Side-chain changes in a minibinder against a putative phage metallopeptidase domain

The starting design was a 73-residue minibinder that laid two helices against a putative phage metallopeptidase domain-containing protein from Tuwongella immobilis. All structures and outcomes were computed, and none was measured in the laboratory.

Target sequence: MDGIEVCTRKNRPDLYEMLKDLIAKHHAHLCEADIVICFNFNWKPDSDGHLKLVEVTRASAVTQCLSAIRVDLIITLNQQHFEKMDDTQKRACLDEALCRCKERQDQSGRTIGYRVSKIDFCGMMENIKRFGPWQTTLKTVQRLLNAEEEPGLFDAVSEEIADAEYELSESATIPMLPEGQSS

Starting design: SKFEKEYKKVQKFFQNSAQQLVDYLYELENEDDEDEKEEIRQKIDNTLDDLQFDMQDMEELLEVMEYLEKAQN

A model of the two together, with the target as the first chain:
Amino acid sequence: MDGIEVCTRKNRPDLYEMLKDLIAKHHAHLCEADIVICFNFNWKPDSDGHLKLVEVTRASAVTQCLSAIRVDLIITLNQQHFEKMDDTQKRACLDEALCRCKERQDQSGRTIGYRVSKIDFCGMMENIKRFGPWQTTLKTVQRLLNAEEEPGLFDAVSEEIADAEYELSESATIPMLPEGQSS
Amino acid sequence: SKFEKEYKKVQKFFQNSAQQLVDYLYELENEDDEDEKEEIRQKIDNTLDDLQFDMQDMEELLEVMEYLEKAQN
Repeated sequence: MDGIEVCTRKNRPDLYEMLKDLIAKHHAHLCEADIVICFNFNWKPDSDGHLKLVEVTRASAVTQCLSAIRVDLIITLNQQHFEKMDDTQKRACLDEALCRCKERQDQSGRTIGYRVSKIDFCGMMENIKRFGPWQTTLKTVQRLLNAEEEPGLFDAVSEEIADAEYELSESATIPMLPEGQSS
Repeated sequence: SKFEKEYKKVQKFFQNSAQQLVDYLYELENEDDEDEKEEIRQKIDNTLDDLQFDMQDMEELLEVMEYLEKAQN
């Protein structure tokens, strides 16, 4: 493969465990999807300095016919940059690809395949610097980022109380909420 | 062949999506609420994307099947 390596559950069990965990926690609609992870070694910054880190595509019908395994979706990672990411960044990178994956359903609501959606927004940094969040989507992004940085006092108190009650029950606590958001 | 089986499968998906498009266009014509209309337009866009993908799949499958037939002759 010219600069593309297929990751298997044998050679990269860590990636597929991460994928499984993300699907279980955030993307239950993908639990039956057959997802293959690949590394691309050839992605370099373009002439404007922009670098592709992750791509998701639907497996074509020809690919399905030629593949020894069933494949619905292919997530391709920039090998050089992905490997340098910490665990949180790696999870965020994979999650972004998963956010684009949607079910394709027939008239009865049965899943017959998958679709890769468009990104939520794109923009020019110079424009945003000049005019701020002038679009509805940009205003939503601003609200999401502000909530992350300065959670409400009531929300912080509620989380602390829930943690204390859980510890008193002598059960192992798996934080249900924003473990990654605080990091 | 497995390519012919896959072609018929994709053709069925295309036909289903074509019917979904007709249904969504009817829903859009009969909806008055602008927020609901926008949700329907998004579904229409998704359905058009599915149709385009299915057409590309069928074209590629036909090209492969034609190539394989010529190689055997």

On the binder's first helix, Lys2, Phe3 and Glu6 gathered around target Cys65, while Phe13, Asn16, Ser17 and Gln20 followed the target's strands and loop from Arg104 to Ile112. On the second helix, Asp49, Asp50 and Asp54 formed salt bridges to a basic patch comprising target Arg58, Arg104 and Arg115. Further along, binder Asp57, Leu61 and Val64 covered Ala61 and Val62 of a target helix. Each mutant was compared with its parent, the best design up to that point.

(1) For Lys2Gln+Phe13Tyr+Glu60Asp, predicted affinity stayed about level with the parent's. Gln2 kept the hydrogen bond to the backbone of target Cys65. Tyr13 still rested on target Ile112 but lost the backbone hydrogen bond to target Arg104, and position 60 remained peripheral. The changes were not kept.

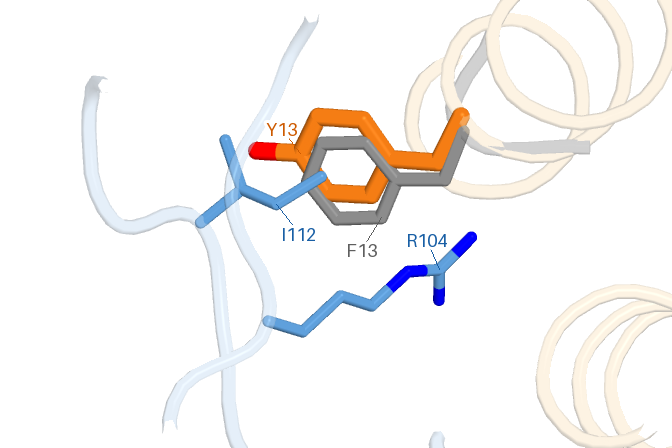
Phe13Tyr beside target Arg104 and Ile112, with the old side chain gray, the new one orange and target residues blue. In every panel, a dashed line is a polar contact in that particular model; some don't hold up in repeat predictions, and the text doesn't count them.

(2) In mutant Asn16Ile+Phe53Trp, modelled binding was preserved. Ile16 added a nonpolar contact with target Ile112, and Trp53 lay against target Arg58 as phenylalanine had, but binder Asp50 lost its salt bridge to that arginine. Gain and loss may have cancelled, and the parent was retained.

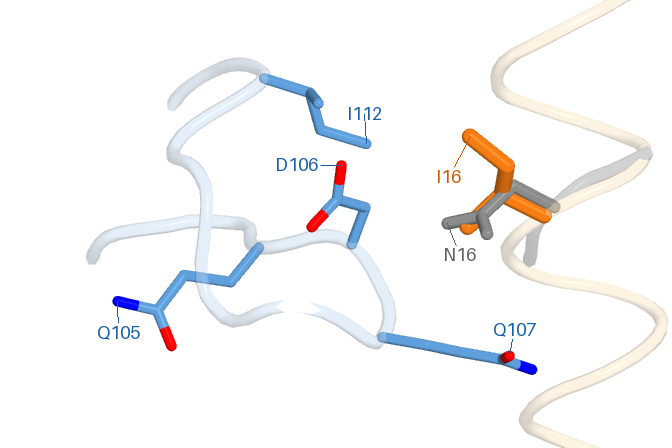
Asn16Ile beside target Gln105, Asp106, Gln107 and Ile112.

(3) Glu6Met+Phe14Tyr made for a better predicted binder. Met6 met target Ala61 and Cys65 just as glutamate had, and position 14 still only grazed target Arg104. An uncharged methionine plausibly suited that nonpolar surface better than a carboxylate, although neither change was tested alone. This mutant became the parent.

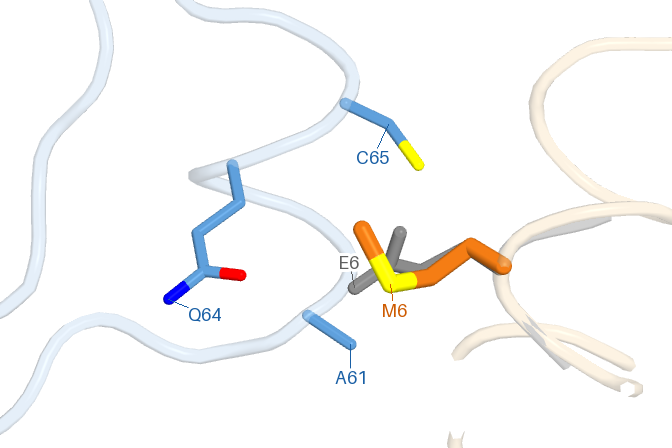
Glu6Met beside target Ala61, Gln64 and Cys65.

(4) The computed affinity of Phe13Ser+Asp50Tyr+Asp54Glu decreased sharply. Tyr50 still touched target Arg104 but could not replace the aspartate's salt bridges to the basic patch. Ser13 and Glu54 made no stable target contact. A new hydrogen bond from binder Gln20 to target Arg104 apparently fell short of compensating, and the mutant was dropped.

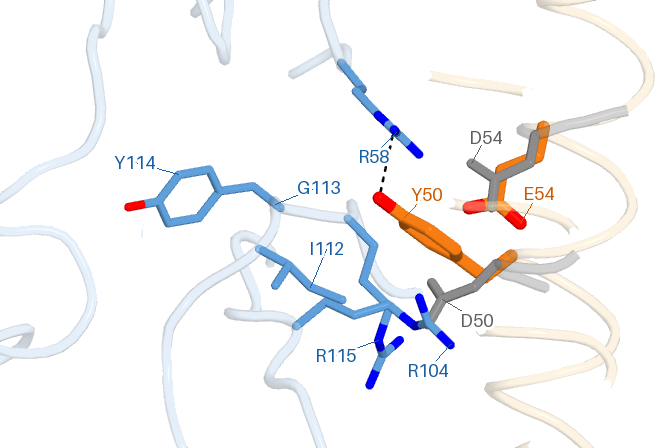
Asp50Tyr+Asp54Glu near target Arg58, Arg104 and Arg115.

(5) For Lys2Tyr+Glu60Phe+Val64Ile, predicted affinity fell far below the parent's. Tyr2 lost the hydrogen bond to the backbone of target Cys65. Phe60 settled onto target Val62, while Ile64 nearly lost touch with it. The larger side chains may have fitted poorly around this target helix, and none was kept.

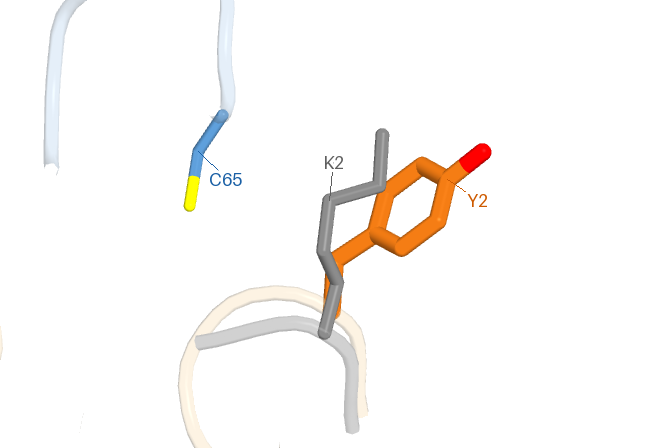
Lys2Tyr beside target Cys65.

(6) In mutant Phe13Leu+Asp50Asn, modelled binding was diminished. Leu13 reached target Ile112 but lacked the backbone hydrogen bond to target Arg104. Asn50, similar in size to aspartate but neutral, gave up the salt bridges, and binder Phe53 lost its packing against target Arg58. This suggested a need for negative charge at position 50, though the change at 13 confounded the comparison. The parent stood.

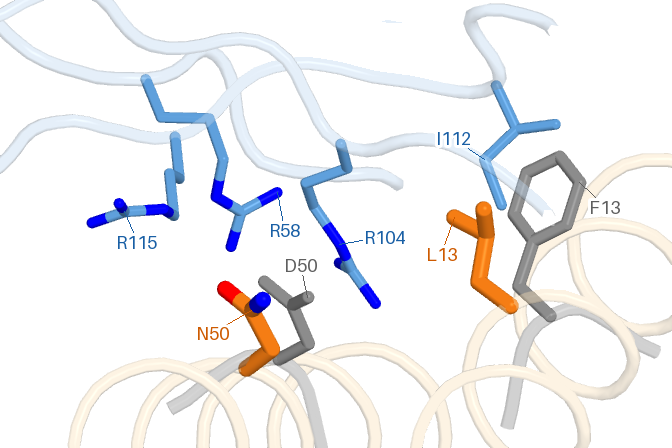
Phe13Leu+Asp50Asn near target Arg58, Arg104, Ile112 and Arg115.

(7) Lys2Gln+Asn16Ile+Asp57Asn was predicted to make a better binder. Asn16 had only brushed target Gln107 in the parent, whereas Ile16 packed against target Asp106 and Ile112. Asn57 kept the hydrogen bond to the backbone of target Ala61 and, along with binder Phe53, gained contact with target Ser60. The added packing may have outweighed the hydrogen bond to target Cys65 lost at position 2. All three changes were carried forward.

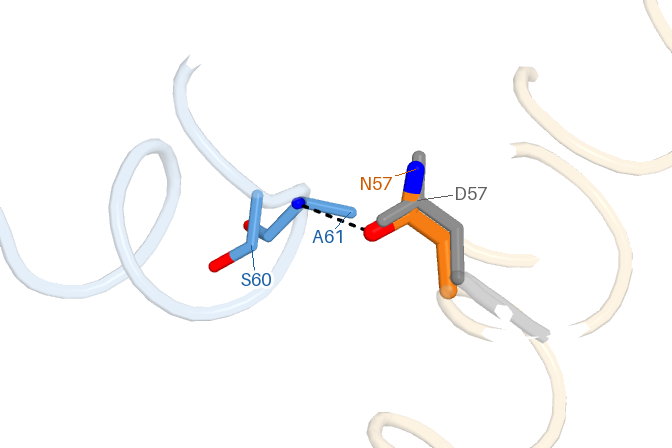
Asp57Asn beside target Ser60 and Ala61.

(8) The expected affinity of Gln11Arg+Gln20Asn was maintained. Position 11 stayed out of the interface. Asn20 preserved the hydrogen bond to the backbone of target Gln105 and exchanged packing for a hydrogen bond at target Gln107, which binder Gln19 now touched. The parent was unchanged.

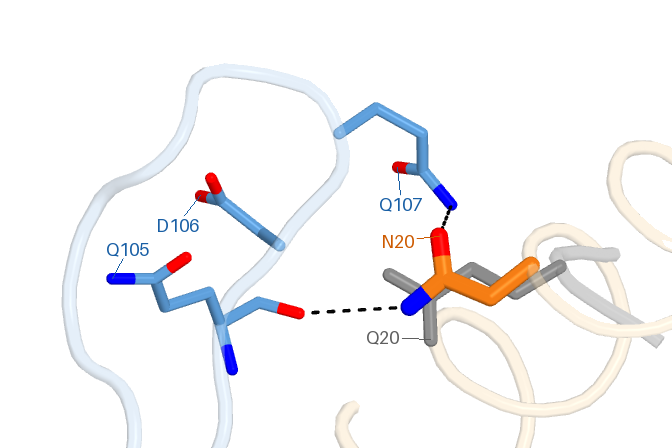
Gln20Asn beside target Gln105, Asp106 and Gln107.

(9) For Tyr14Phe+Phe53Met, predicted affinity fell. Met53 stayed against target Arg58 but lost target Ser60, and binder Asp50 lost its salt bridge to the same arginine. A flat ring may fill this site better than a flexible chain, although the reversion at 14 could also have contributed despite unchanged contacts. Neither change was kept.

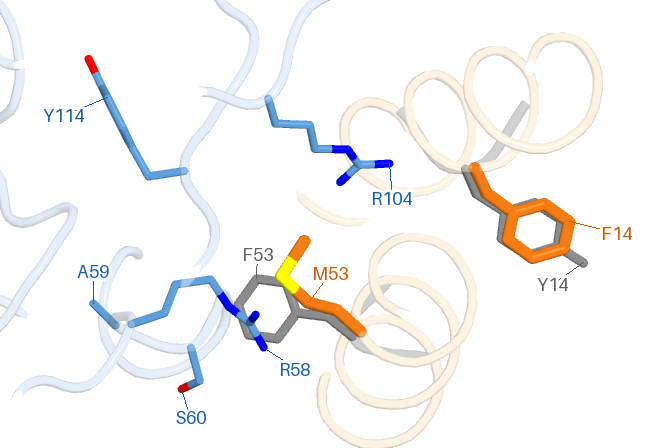
Tyr14Phe+Phe53Met near target Arg58, Ser60 and Arg104.

(10) In mutant Gln15Asn+Glu38Ala, computed binding was preserved. Neither position held a stable target contact before or after, which probably explained the tolerance. The parent was retained.

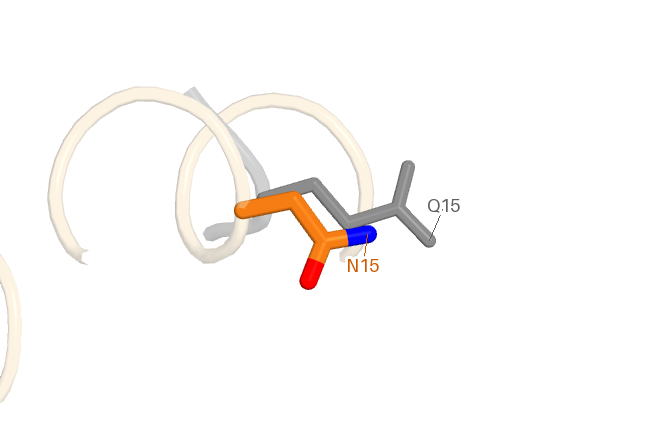
Gln15Asn, with no target residue near enough to be drawn.

(11) Phe13Gln+Tyr14Ile+Ser17Thr made for a worse predicted binder. Gln13 only skimmed target Arg104 and Ile112, and Ile14 lost a marginal contact, while Thr17 kept the hydrogen bond to target Arg104. Elsewhere, binder Gln2 and Met6 gained contacts on the target helix, but binder Phe53 left target Ser60. Removal of the ring at 13 was a plausible but unisolated cause, and the mutant was dropped.

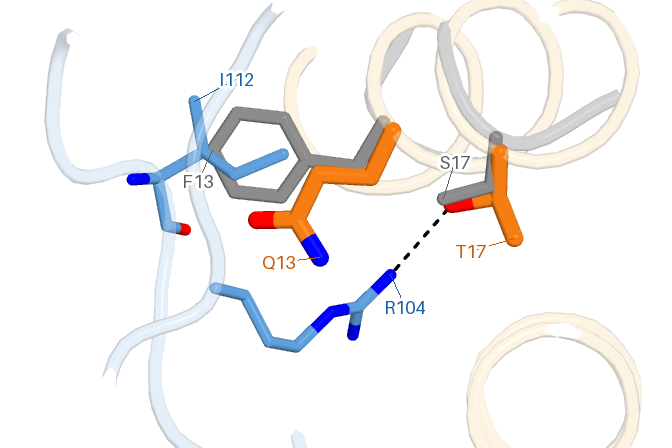
Phe13Gln+Ser17Thr beside target Arg104 and Ile112.

(12) The predicted affinity of Asn46Val+Leu61Asp decreased greatly. In the parent, Asn46 lay against target Arg115, and Leu61 covered target Ala61 and Val62. The mutant could not be placed reliably on the target, so its contacts were unknown. Burying a carboxylate against nonpolar side chains is costly and may have disrupted the complex. The parent stood.

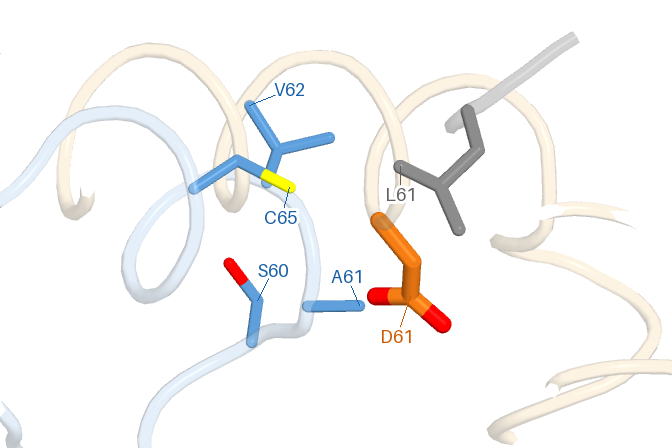
Leu61Asp overlaid on the parent's pose, near target Ser60, Ala61, Val62 and Cys65.

(13) For Met6Leu+Ile16Val, modelled affinity fell steeply. Leu6 still touched target Ala61 and Cys65, while the shorter Val16 kept target Asp106 but no longer reached target Ile112. That modest difference in contacts did not fully explain so large a loss. Both changes were discarded.

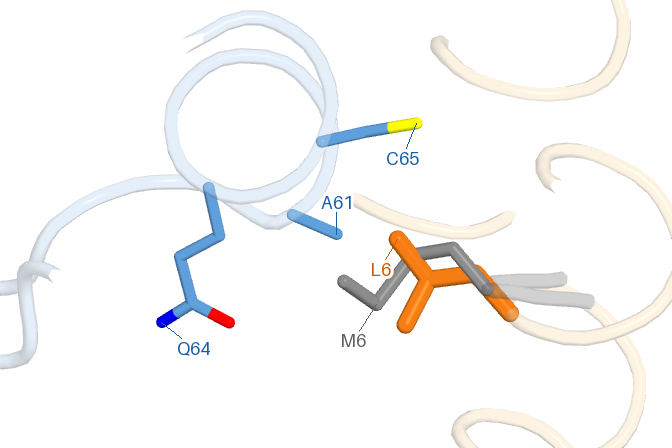
Met6Leu beside target Ala61, Gln64 and Cys65.

(14) In mutant Gln11Arg+Gln15Asn+Lys37Arg, predicted binding was preserved. Neither the old nor the new side chains engaged the target steadily, and the parent was retained.

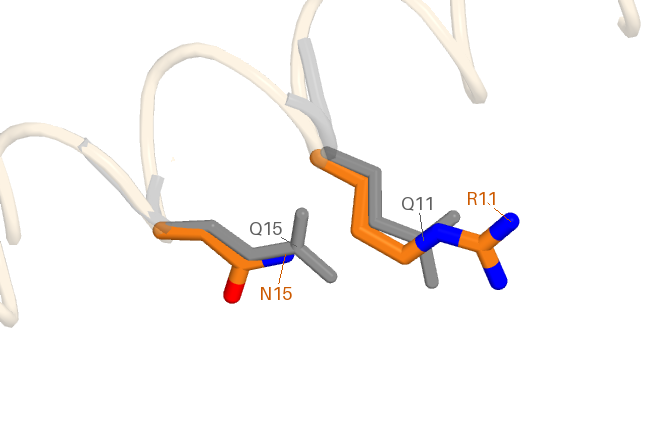
Gln11Arg+Gln15Asn, with no target residue close enough to show.

(15) Asp49Gly+Phe53Asp+Glu60Asp was computed to make a worse binder. Asp53 formed a salt bridge with target Arg58, but binder positions 49 and 50 lost theirs to it, and the packing against target Ser60 disappeared. Position 60 stayed peripheral. The new ion pair seemed a poor exchange, and glycine may also have destabilized the helix. The mutant was dropped.

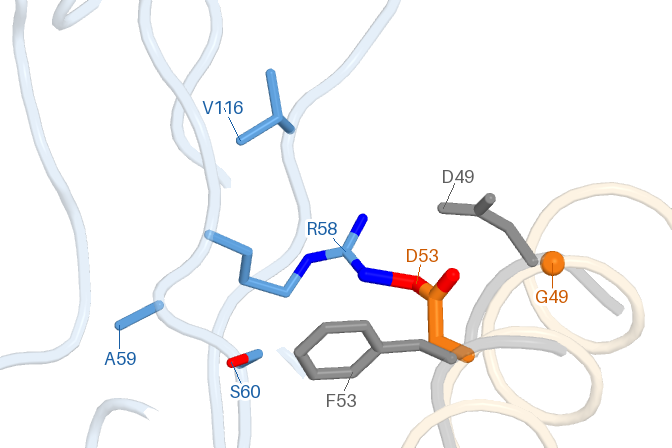
Asp49Gly+Phe53Asp near target Arg58, Ala59, Ser60 and Val116.

(16) The predicted affinity of Gln20His+Asp54Glu was maintained. His20 kept the contacts with target Gln105 and Gln107, adding a hydrogen bond to the latter, and binder Asp49 gained a salt bridge to target Lys118. Glu54 still paired with target Arg104, which suggested that this change alone did not explain the loss in mutant 4. The parent was unchanged.

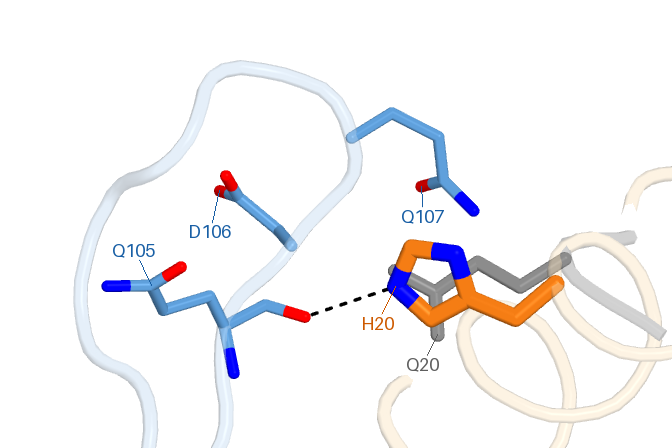
Gln20His beside target Gln105, Asp106 and Gln107.

The best design overall was mutant 7, which carried Lys2Gln+Glu6Met+Phe14Tyr+Asn16Ile+Asp57Asn. It was predicted to bind far better than the starting design, with a confidently modelled interface.

Final design: SQFEKMYKKVQKFYQISAQQLVDYLYELENEDDEDEKEEIRQKIDNTLDDLQFDMQNMEELLEVMEYLEKAQN

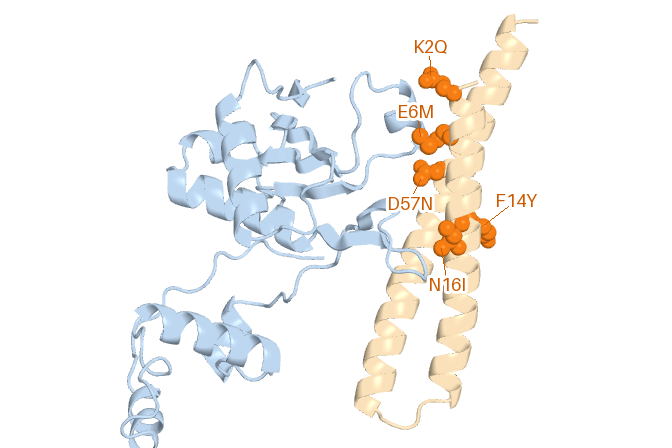
The final complex, with the target pale blue, the binder pale orange and side chains that differ from the start as orange spheres.

The predictions favored a binder with acidic side chains facing the target's basic patch and close packing around it. Binder Asp49, Asp50 and Asp54 paired with the target's arginines, with glutamate tolerated at 54, and Asp45 reached target Lys118. An aromatic ring at 53 suited the site beside target Arg58. Against the target helix, the favored set was nonpolar Phe3, Met6, Leu61 and Val64, with Asn57 supplying a hydrogen bond to the backbone. Along the target's strands, Phe13 and Ile16 covered target Ile112, while positions 17 and 20 suited hydrogen-bonding side chains. Binder positions 11, 15, 37 and 38 tolerated the changes tried.

Because changes always came in groups, the cautions remained inferences. The predictions disfavored removing the charge at binder position 49 or 50, losing the ring at 13 or 53, placing a charge at 61, and adding bulk at 2, 60 and 64 together. They also strongly disfavored the seemingly conservative pairing of leucine at 6 with valine at 16.